# Mutating a nanobody against 4a-hydroxytetrahydrobiopterin dehydratase

The target, 4a-hydroxytetrahydrobiopterin dehydratase from Bacillaceae: MILTKEEVEANIQDSQGWELSGEKWITKTYHLPTFPKAIQFVNSVADLAELRDHHPHITIDHKNVTIALSTLDEGGLTQKDFESAHAYDETSKKFM

The starting nanobody: QVQLVESGGGLAQAGGSLRLSCAASGRTSSTSIHAWFRQPPGKEREFVAAGNFRTGRTYYADSVKGRFTISRDNAKNTVYLQMNSLKPEDTAVYYCAAGGRFISFSAEGYAYWGQGTQVTVSS

Modelled complex:
Amino acid sequence: MILTKEEVEANIQDSQGWELSGEKWITKTYHLPTFPKAIQFVNSVADLAELRDHHPHITIDHKNVTIALSTLDEGGLTQKDFESAHAYDETSKKFM
Amino acid sequence: QVQLVESGGGLAQAGGSLRLSCAASGRTSSTSIHAWFRQPPGKEREFVAAGNFRTGRTYYADSVKGRFTISRDNAKNTVYLQMNSLKPEDTAVYYCAAGGRFISFSAEGYAYWGQGTQVTVSS
Repeated sequence: MILTKEEVEANIQDSQGWELSGEKWITKTYHLPTFPKAIQFVNSVADLAELRDHHPHITIDHKNVTIALSTLDEGGLTQKDFESAHAYDETSKKFM
Repeated sequence: QVQLVESGGGLAQAGGSLRLSCAASGRTSSTSIHAWFRQPPGKEREFVAAGNFRTGRTYYADSVKGRFTISRDNAKNTVYLQMNSLKPEDTAVYYCAAGGRFISFSAEGYAYWGQGTQVTVSS
């Protein structure tokens, strides 16, 4: 179910480092200590995306990884986007 | 596997105060989001307040902002709703709710619910 603007704003406030991009995306850039660690993080994100059946857009720029999340088939942001954001934040700790 | 029990409802005069309690038991370590909803007579259940007690952020419906405060006593696994400057329109059954990791202003965002406690504010 698509979240209201107010719900999106509230959950962004509770999701450190995540920002609204346009109306339908949330994004965060993770700064890993090395390129191999960045790749390890991306592999962990991929595993979580498969487990959750919800996949992000991923950009890798050397050791900086940008994750973008949206529920495009519903036309906006949903609980799945914020659940995935939380899961990615948690797994990122393993690689920092 | 979380059970919620509300208490502290009752009769108050307009301008008065009440404090509602929501005692949580079971596997409470997995629920960092707690909320209060209310159902006024003849109306749909509506959002009152929510807190993310992992981050400490709180959210309020415009109708109660500045008058109500949600808080949590972690030692007791108890969430409170302090209701000050009560008005007759605050009359409702108040429900405690709990969820996982993110805030919702709709009832559908919460997995666990209490039975409700009646609050009646007379003019």

The site comprises target helix residues E6, E7, A10, N11, Q13, D14, Q79, F82, E83 and H86, and loop residues M1, I2 and L3. Numbering is sequential along each chain and follows no antibody scheme. Every structure and binding outcome here is a computed prediction, with no measured affinity behind it.

From the nanobody's CDR2, T55 and R57 reach target D14, R57 also meets Q13, and Y59 rests on A10. In CDR3, R101 engages H86, F102 lies against N11, Q79, F82 and E83, and residues 103 to 105 run along E6, E7, A10 and N11. Mutations are always in the nanobody. Each mutant is made from and compared with the working design, the best so far.

## F102R

F102R is predicted to bind far worse. The phenylalanine covers target N11, Q79, F82 and E83, whereas the arginine mutant has no reliable placement on the target. Although E83 offers an opposite charge, the patch around F82 probably prefers a nonpolar partner.

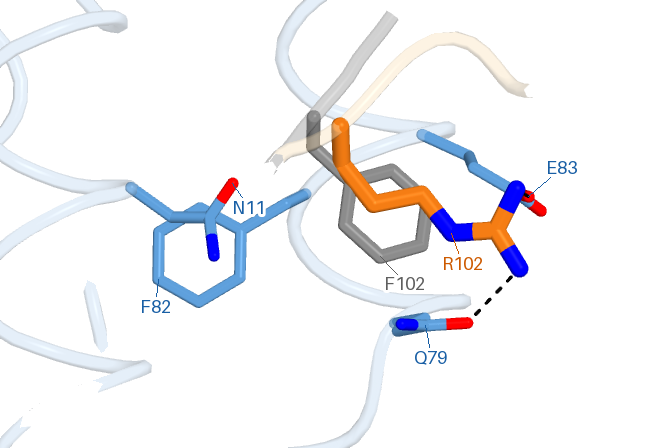
F102R beside target N11, Q79, F82 and E83, with the old side chain gray, the new one orange and target residues blue. Each close-up shows one of several predicted models, with close polar atoms joined by dashes; the text goes by what most predictions agree on, which may be fewer bonds.

## I103L

I103L is predicted to impair binding severely. Isoleucine sits against target A10 while its backbone hydrogen-bonds to N11; with leucine, the model cannot settle on a complex. The two are isomers, so shape may matter here, since only isoleucine branches next to the backbone.

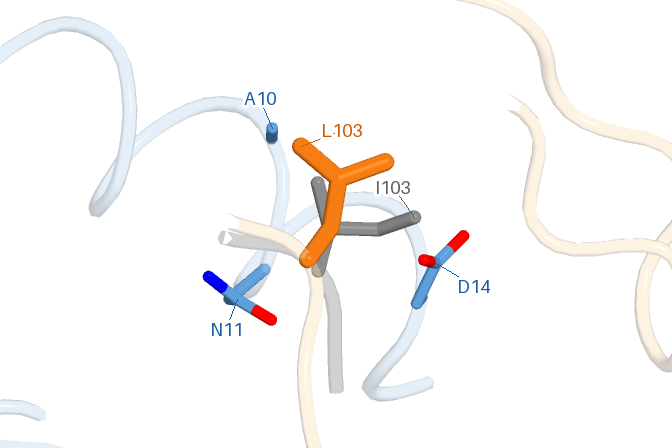
I103L with target A10, N11 and D14.

## Y59R + S106T + E108R

This mutant is predicted to bind much worse. Beforehand, Y59 leans on target A10, S106 grazes E7 and E108 grazes M1. Afterwards the binding arrangement is too uncertain to read. Losing the tyrosine ring is a plausible cause, but the mutations cannot be separated.

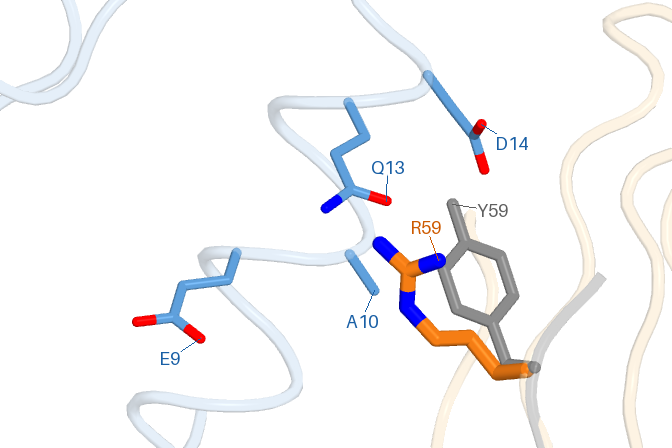
Y59R, with the mutant laid onto the earlier design's pose, near target E9, A10, Q13 and D14.

## F102I

F102I is predicted to improve binding. Isoleucine keeps the contacts with target N11, Q79 and F82, gives up E83 and reaches L3. Meanwhile nanobody R101 leaves H86 to form a salt bridge with E83, and T55 settles against D14. A smaller hydrophobic side chain may fit this patch better while leaving room for its neighbor. F102I enters the working design.

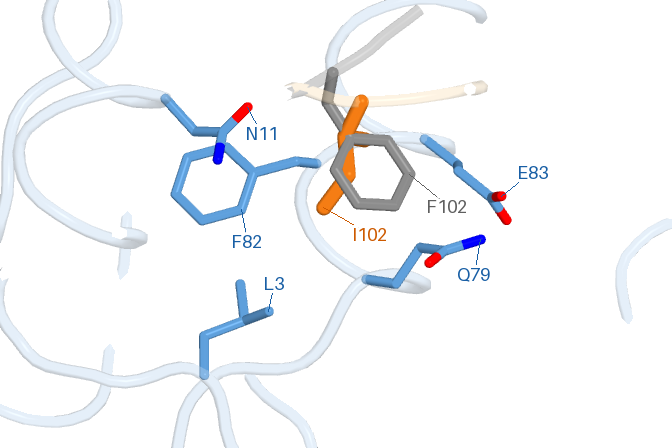
F102I among target L3, N11, Q79, F82 and E83.

## N52W

With N52W, the nanobody is predicted to bind far worse. In the working design, asparagine hydrogen-bonds to target D14. Tryptophan touches D14 and extends to H86 but loses that bond. New polar links to D14 from nanobody R57 and Y59 do not compensate, suggesting that position 52 needs a small hydrogen-bond donor.

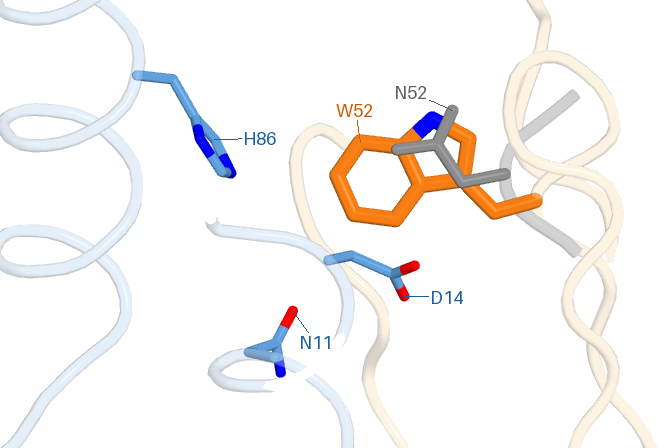
N52W with target N11, D14 and H86.

## Y59Q

A large predicted loss of binding follows Y59Q. Tyrosine lies against target A10 and hydrogen-bonds to its backbone, while the glutamine mutant yields no dependable complex. Glutamine can also donate a hydrogen bond, but it probably lacks the reach and rigid, flat surface useful here.

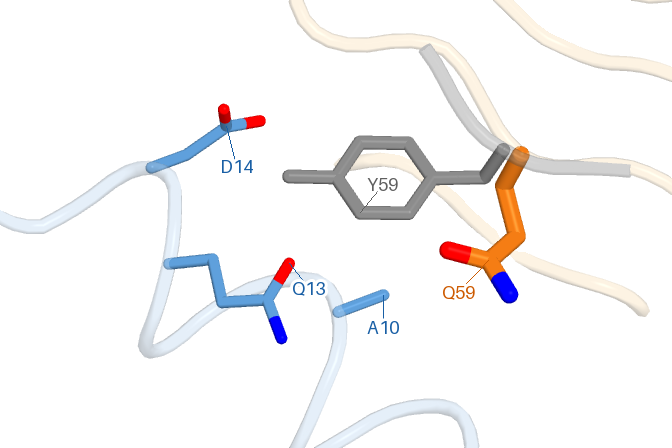
Y59Q near target A10, Q13 and D14.

## R57K

R57K leaves predicted binding about the same. Arginine contacts target Q13 and D14 and hydrogen-bonds to the Q13 backbone; lysine only brushes these residues. Nanobody Y59 and I103 both gain contact with D14, which may offset the loss. The working design keeps R57.

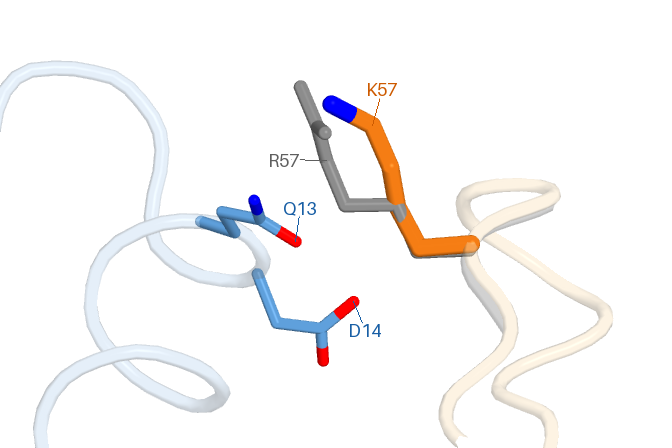
R57K beside target Q13 and D14.

## R54N

R54N is predicted to bind about as well as the working design. Arginine only skims target H86, and asparagine makes no lasting contact, so there seems to be little to lose at this stage. R54 stays.

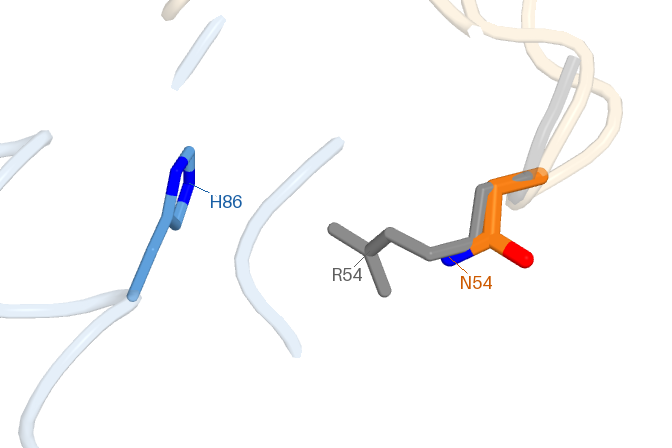
R54N near target H86.

## S104R

S104R is predicted to bind better. In the working design, serine hardly reaches target E7. Arginine forms a salt bridge with it, hydrogen-bonds to Q79 and lies against L3. The residue appears well suited to this spot, with a long stem for the leucine and a positive tip for the polar partners. S104R joins F102I in the working design.

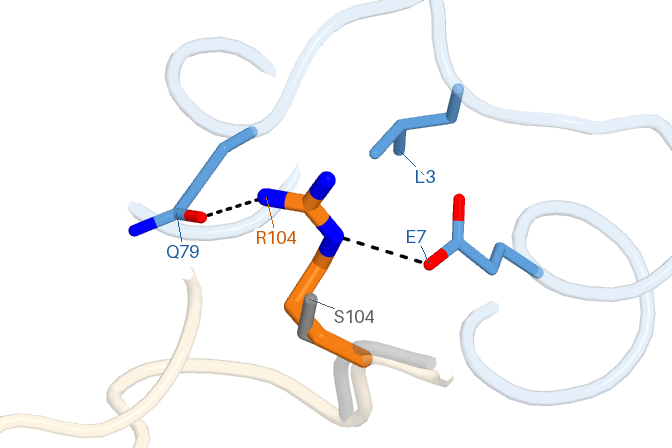
S104R with target L3, E7 and Q79.

## R54P + Y59F + I103G

Together, these mutations are predicted to impair binding greatly, and no trustworthy complex emerges. R54 has no steady contact to lose, but phenylalanine lacks the hydroxyl with which Y59 bonds to the backbone of target A10. Proline restricts the backbone, while glycine loosens it just where residue 103 bonds to N11. Any of these changes could contribute.

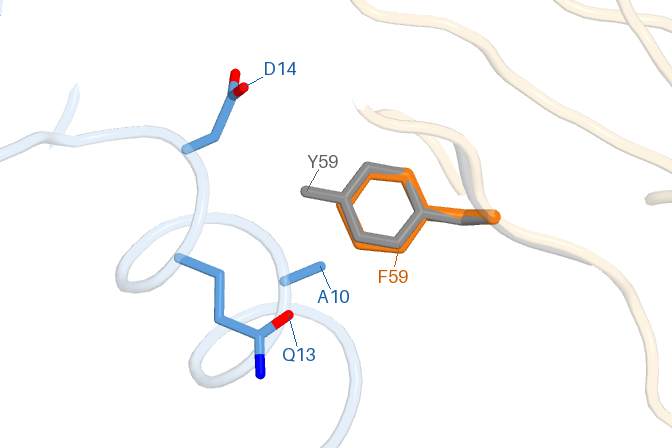
Y59F, with the mutant laid onto the earlier design's pose, near target A10, Q13 and D14.

## F105N

F105N is predicted to bind far worse. The phenylalanine spreads over target E6, E7 and A10. Asparagine retains contact with E7, including the backbone hydrogen bond, but loses E6 and A10. Even an acidic helix exposes nonpolar carbon, and covering it with a broad ring appears to matter.

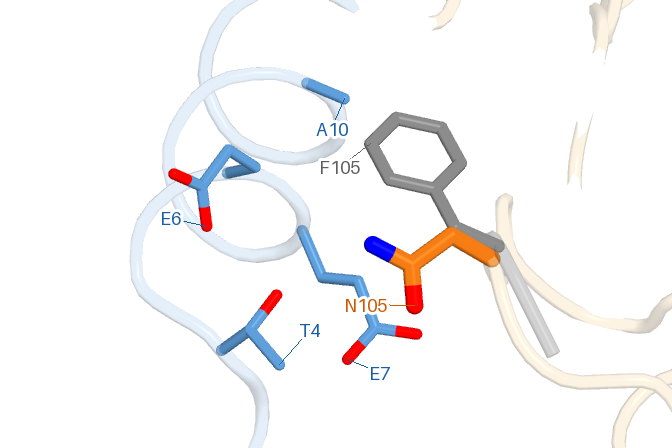
F105N with target T4, E6, E7 and A10.

## T55E + R101L + I103L

This combination is predicted to bind much worse. E55 still touches target D14 but loses threonine's hydrogen bond and puts one acid beside another. L101 removes a like-charge approach to target R52, but also the salt bridge with E83. L103 keeps the backbone bond to N11 and touches A10, and nanobody R57 and Y59 gain polar links to D14. The charge changes look unfavorable, but I103L is predicted to be damaging by itself, so their share is unknown.

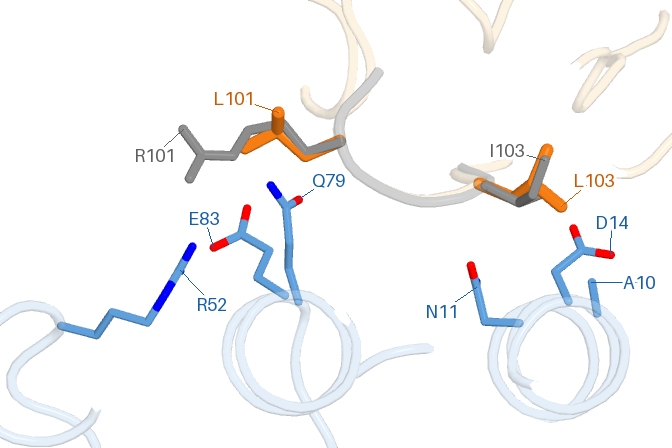
I103L and R101L with target A10, N11, D14, R52, Q79 and E83.

## E108T

Predicted binding is essentially unchanged by E108T. The glutamate's faint contact with target M1 disappears, while nanobody R104 lies closer against E7. Position 108 seems peripheral, and E108 is retained.

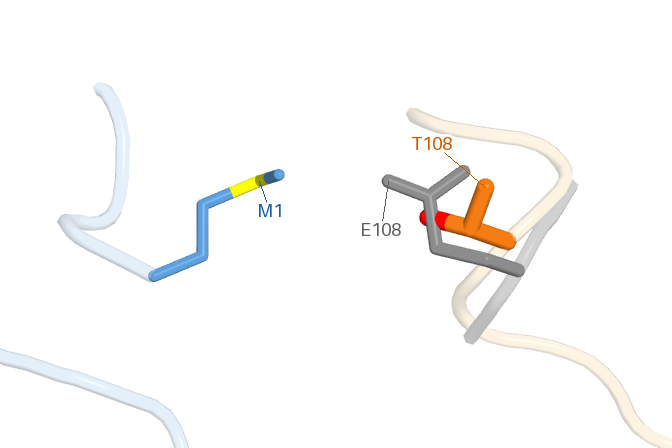
E108T near target M1.

## T55I + G99A + A107V

This mutant is predicted to improve binding. Isoleucine exchanges the T55 hydrogen bond to target D14 for a nonpolar contact spanning Q13 and D14. Positions 99 and 107 make no steady target contact before or after, though they might influence the shape of CDR3.

The surrounding contacts also shift. Nanobody R54 gains a salt bridge with D14, R101 bonds to the D14 backbone, and Y59 bonds to Q13. R57 largely lets go of Q13, and N52 lies less closely against D14. No single mutation can be credited, and all three enter the working design.

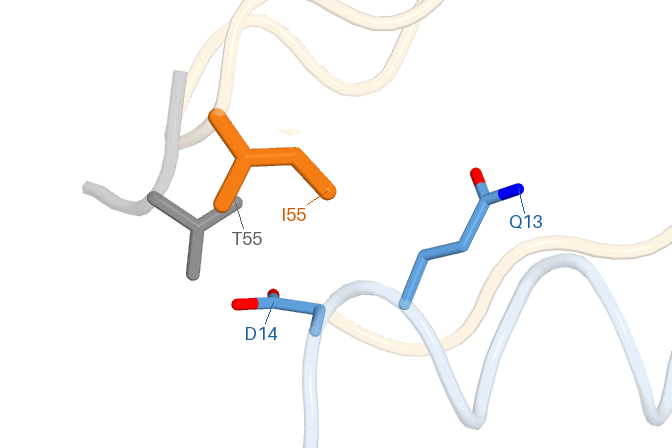
T55I beside target Q13 and D14.

## N52V

N52V is predicted to bind worse. Valine cannot replace asparagine's hydrogen bond and only grazes target D14. Nanobody I55 loses contact with Q13, although R57 gains it and I103 moves against N11. Both valine and tryptophan lose the bond to D14, which points to that bond, beyond size alone, as the value of N52.

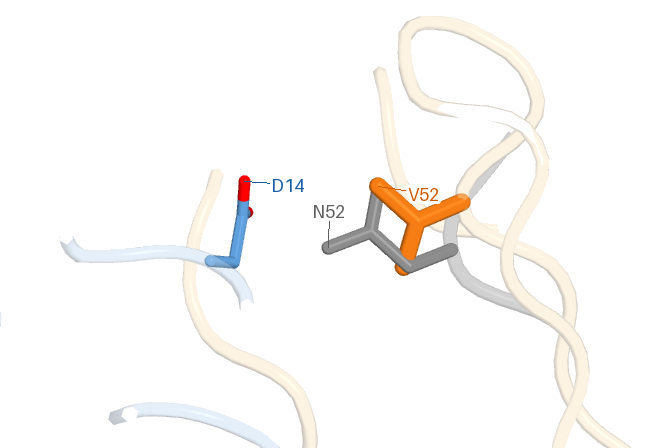
N52V beside target D14.

## R57K + I103K + S106L

These mutations are predicted to impair binding sharply, leaving the nanobody's position on the target unresolved. In the working design, R57 and S106 only brush target Q13 and E7, respectively, whereas I103 sits on A10 and bonds to N11 through its backbone. R57K made little difference earlier, so a charged lysine at 103 is a likelier cause, though S106L may contribute.

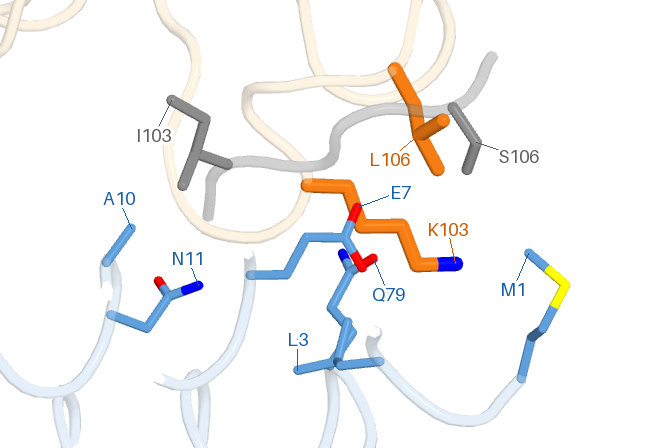
I103K and S106L with target M1, L3, E7, A10, N11 and Q79.

## I55V + R57I + R101Y

This mutant is predicted to bind far worse. V55 keeps target D14 but loses Q13, which I57 now contacts. Y101 stays against H86 but loses arginine's salt bridge and hydrogen bond with D14. Nanobody R54 also loses its bridge to D14 and moves against H86, Y59 switches its bond from Q13 to the A10 backbone, and I103 leaves A10. Losing the positive partners of D14 may explain the decline, although no mutation is tested alone.

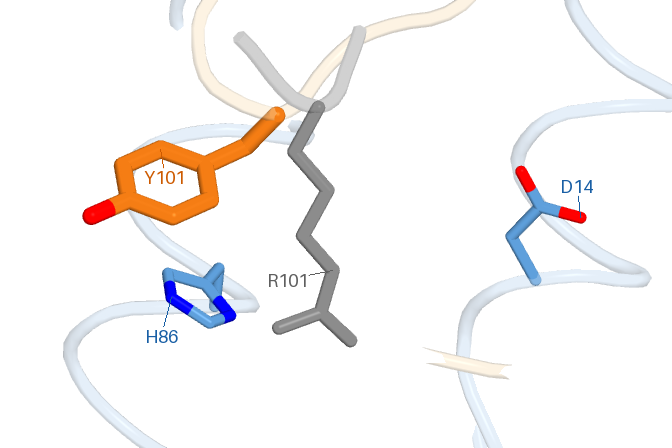
R101Y with target D14 and H86.

## The resulting design

The best design carries T55I + G99A + F102I + S104R + A107V. It is predicted to bind far better than the starting nanobody, and its interface is modelled with confidence.

Its sequence: QVQLVESGGGLAQAGGSLRLSCAASGRTSSTSIHAWFRQPPGKEREFVAAGNFRIGRTYYADSVKGRFTISRDNAKNTVYLQMNSLKPEDTAVYYCAAAGRIIRFSVEGYAYWGQGTQVTVSS

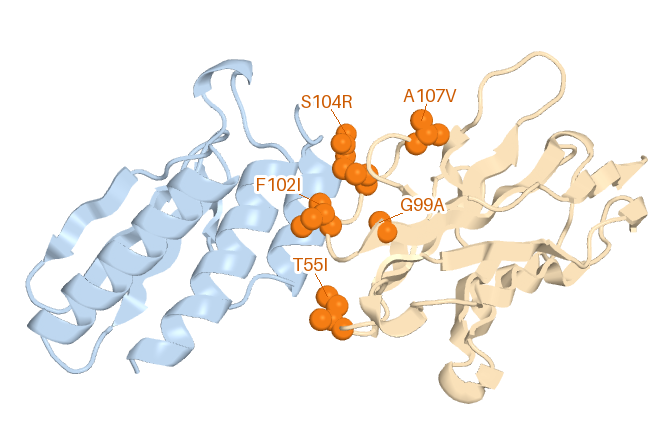
The whole final complex, with the target pale blue, the nanobody pale orange and side chains that differ from the start as orange spheres.

## What this target wants from a binder

The predictions favor nonpolar cover along the target's helices, with hydrogen-bond donors and positive charges facing its acids. In CDR3, that means a compact hydrophobic I102 against target Q79, F82 and E83, a branched I103 on A10, and an aromatic F105 over E6 and E7. The backbones of 103 and 105 bond to N11 and E7, and the long, positive R104 pairs with E7 beside L3.

Around target D14, the favored arrangement has a small donor, N52, together with R54 and R101 as salt-bridge partners, although the evidence for those arginines is less direct. Nearby, Y59 supplies a ring for A10 and a hydroxyl for Q13. I55 covers Q13 and D14, but its benefit is seen only alongside G99A and A107V.

The predictions argue against arginine at 102, leucine at 103, a small polar residue at 105, glutamine at 59, and replacements at 52 that give up the bond to D14. Lysine at 57 and threonine at 108 make little predicted difference where tested alone.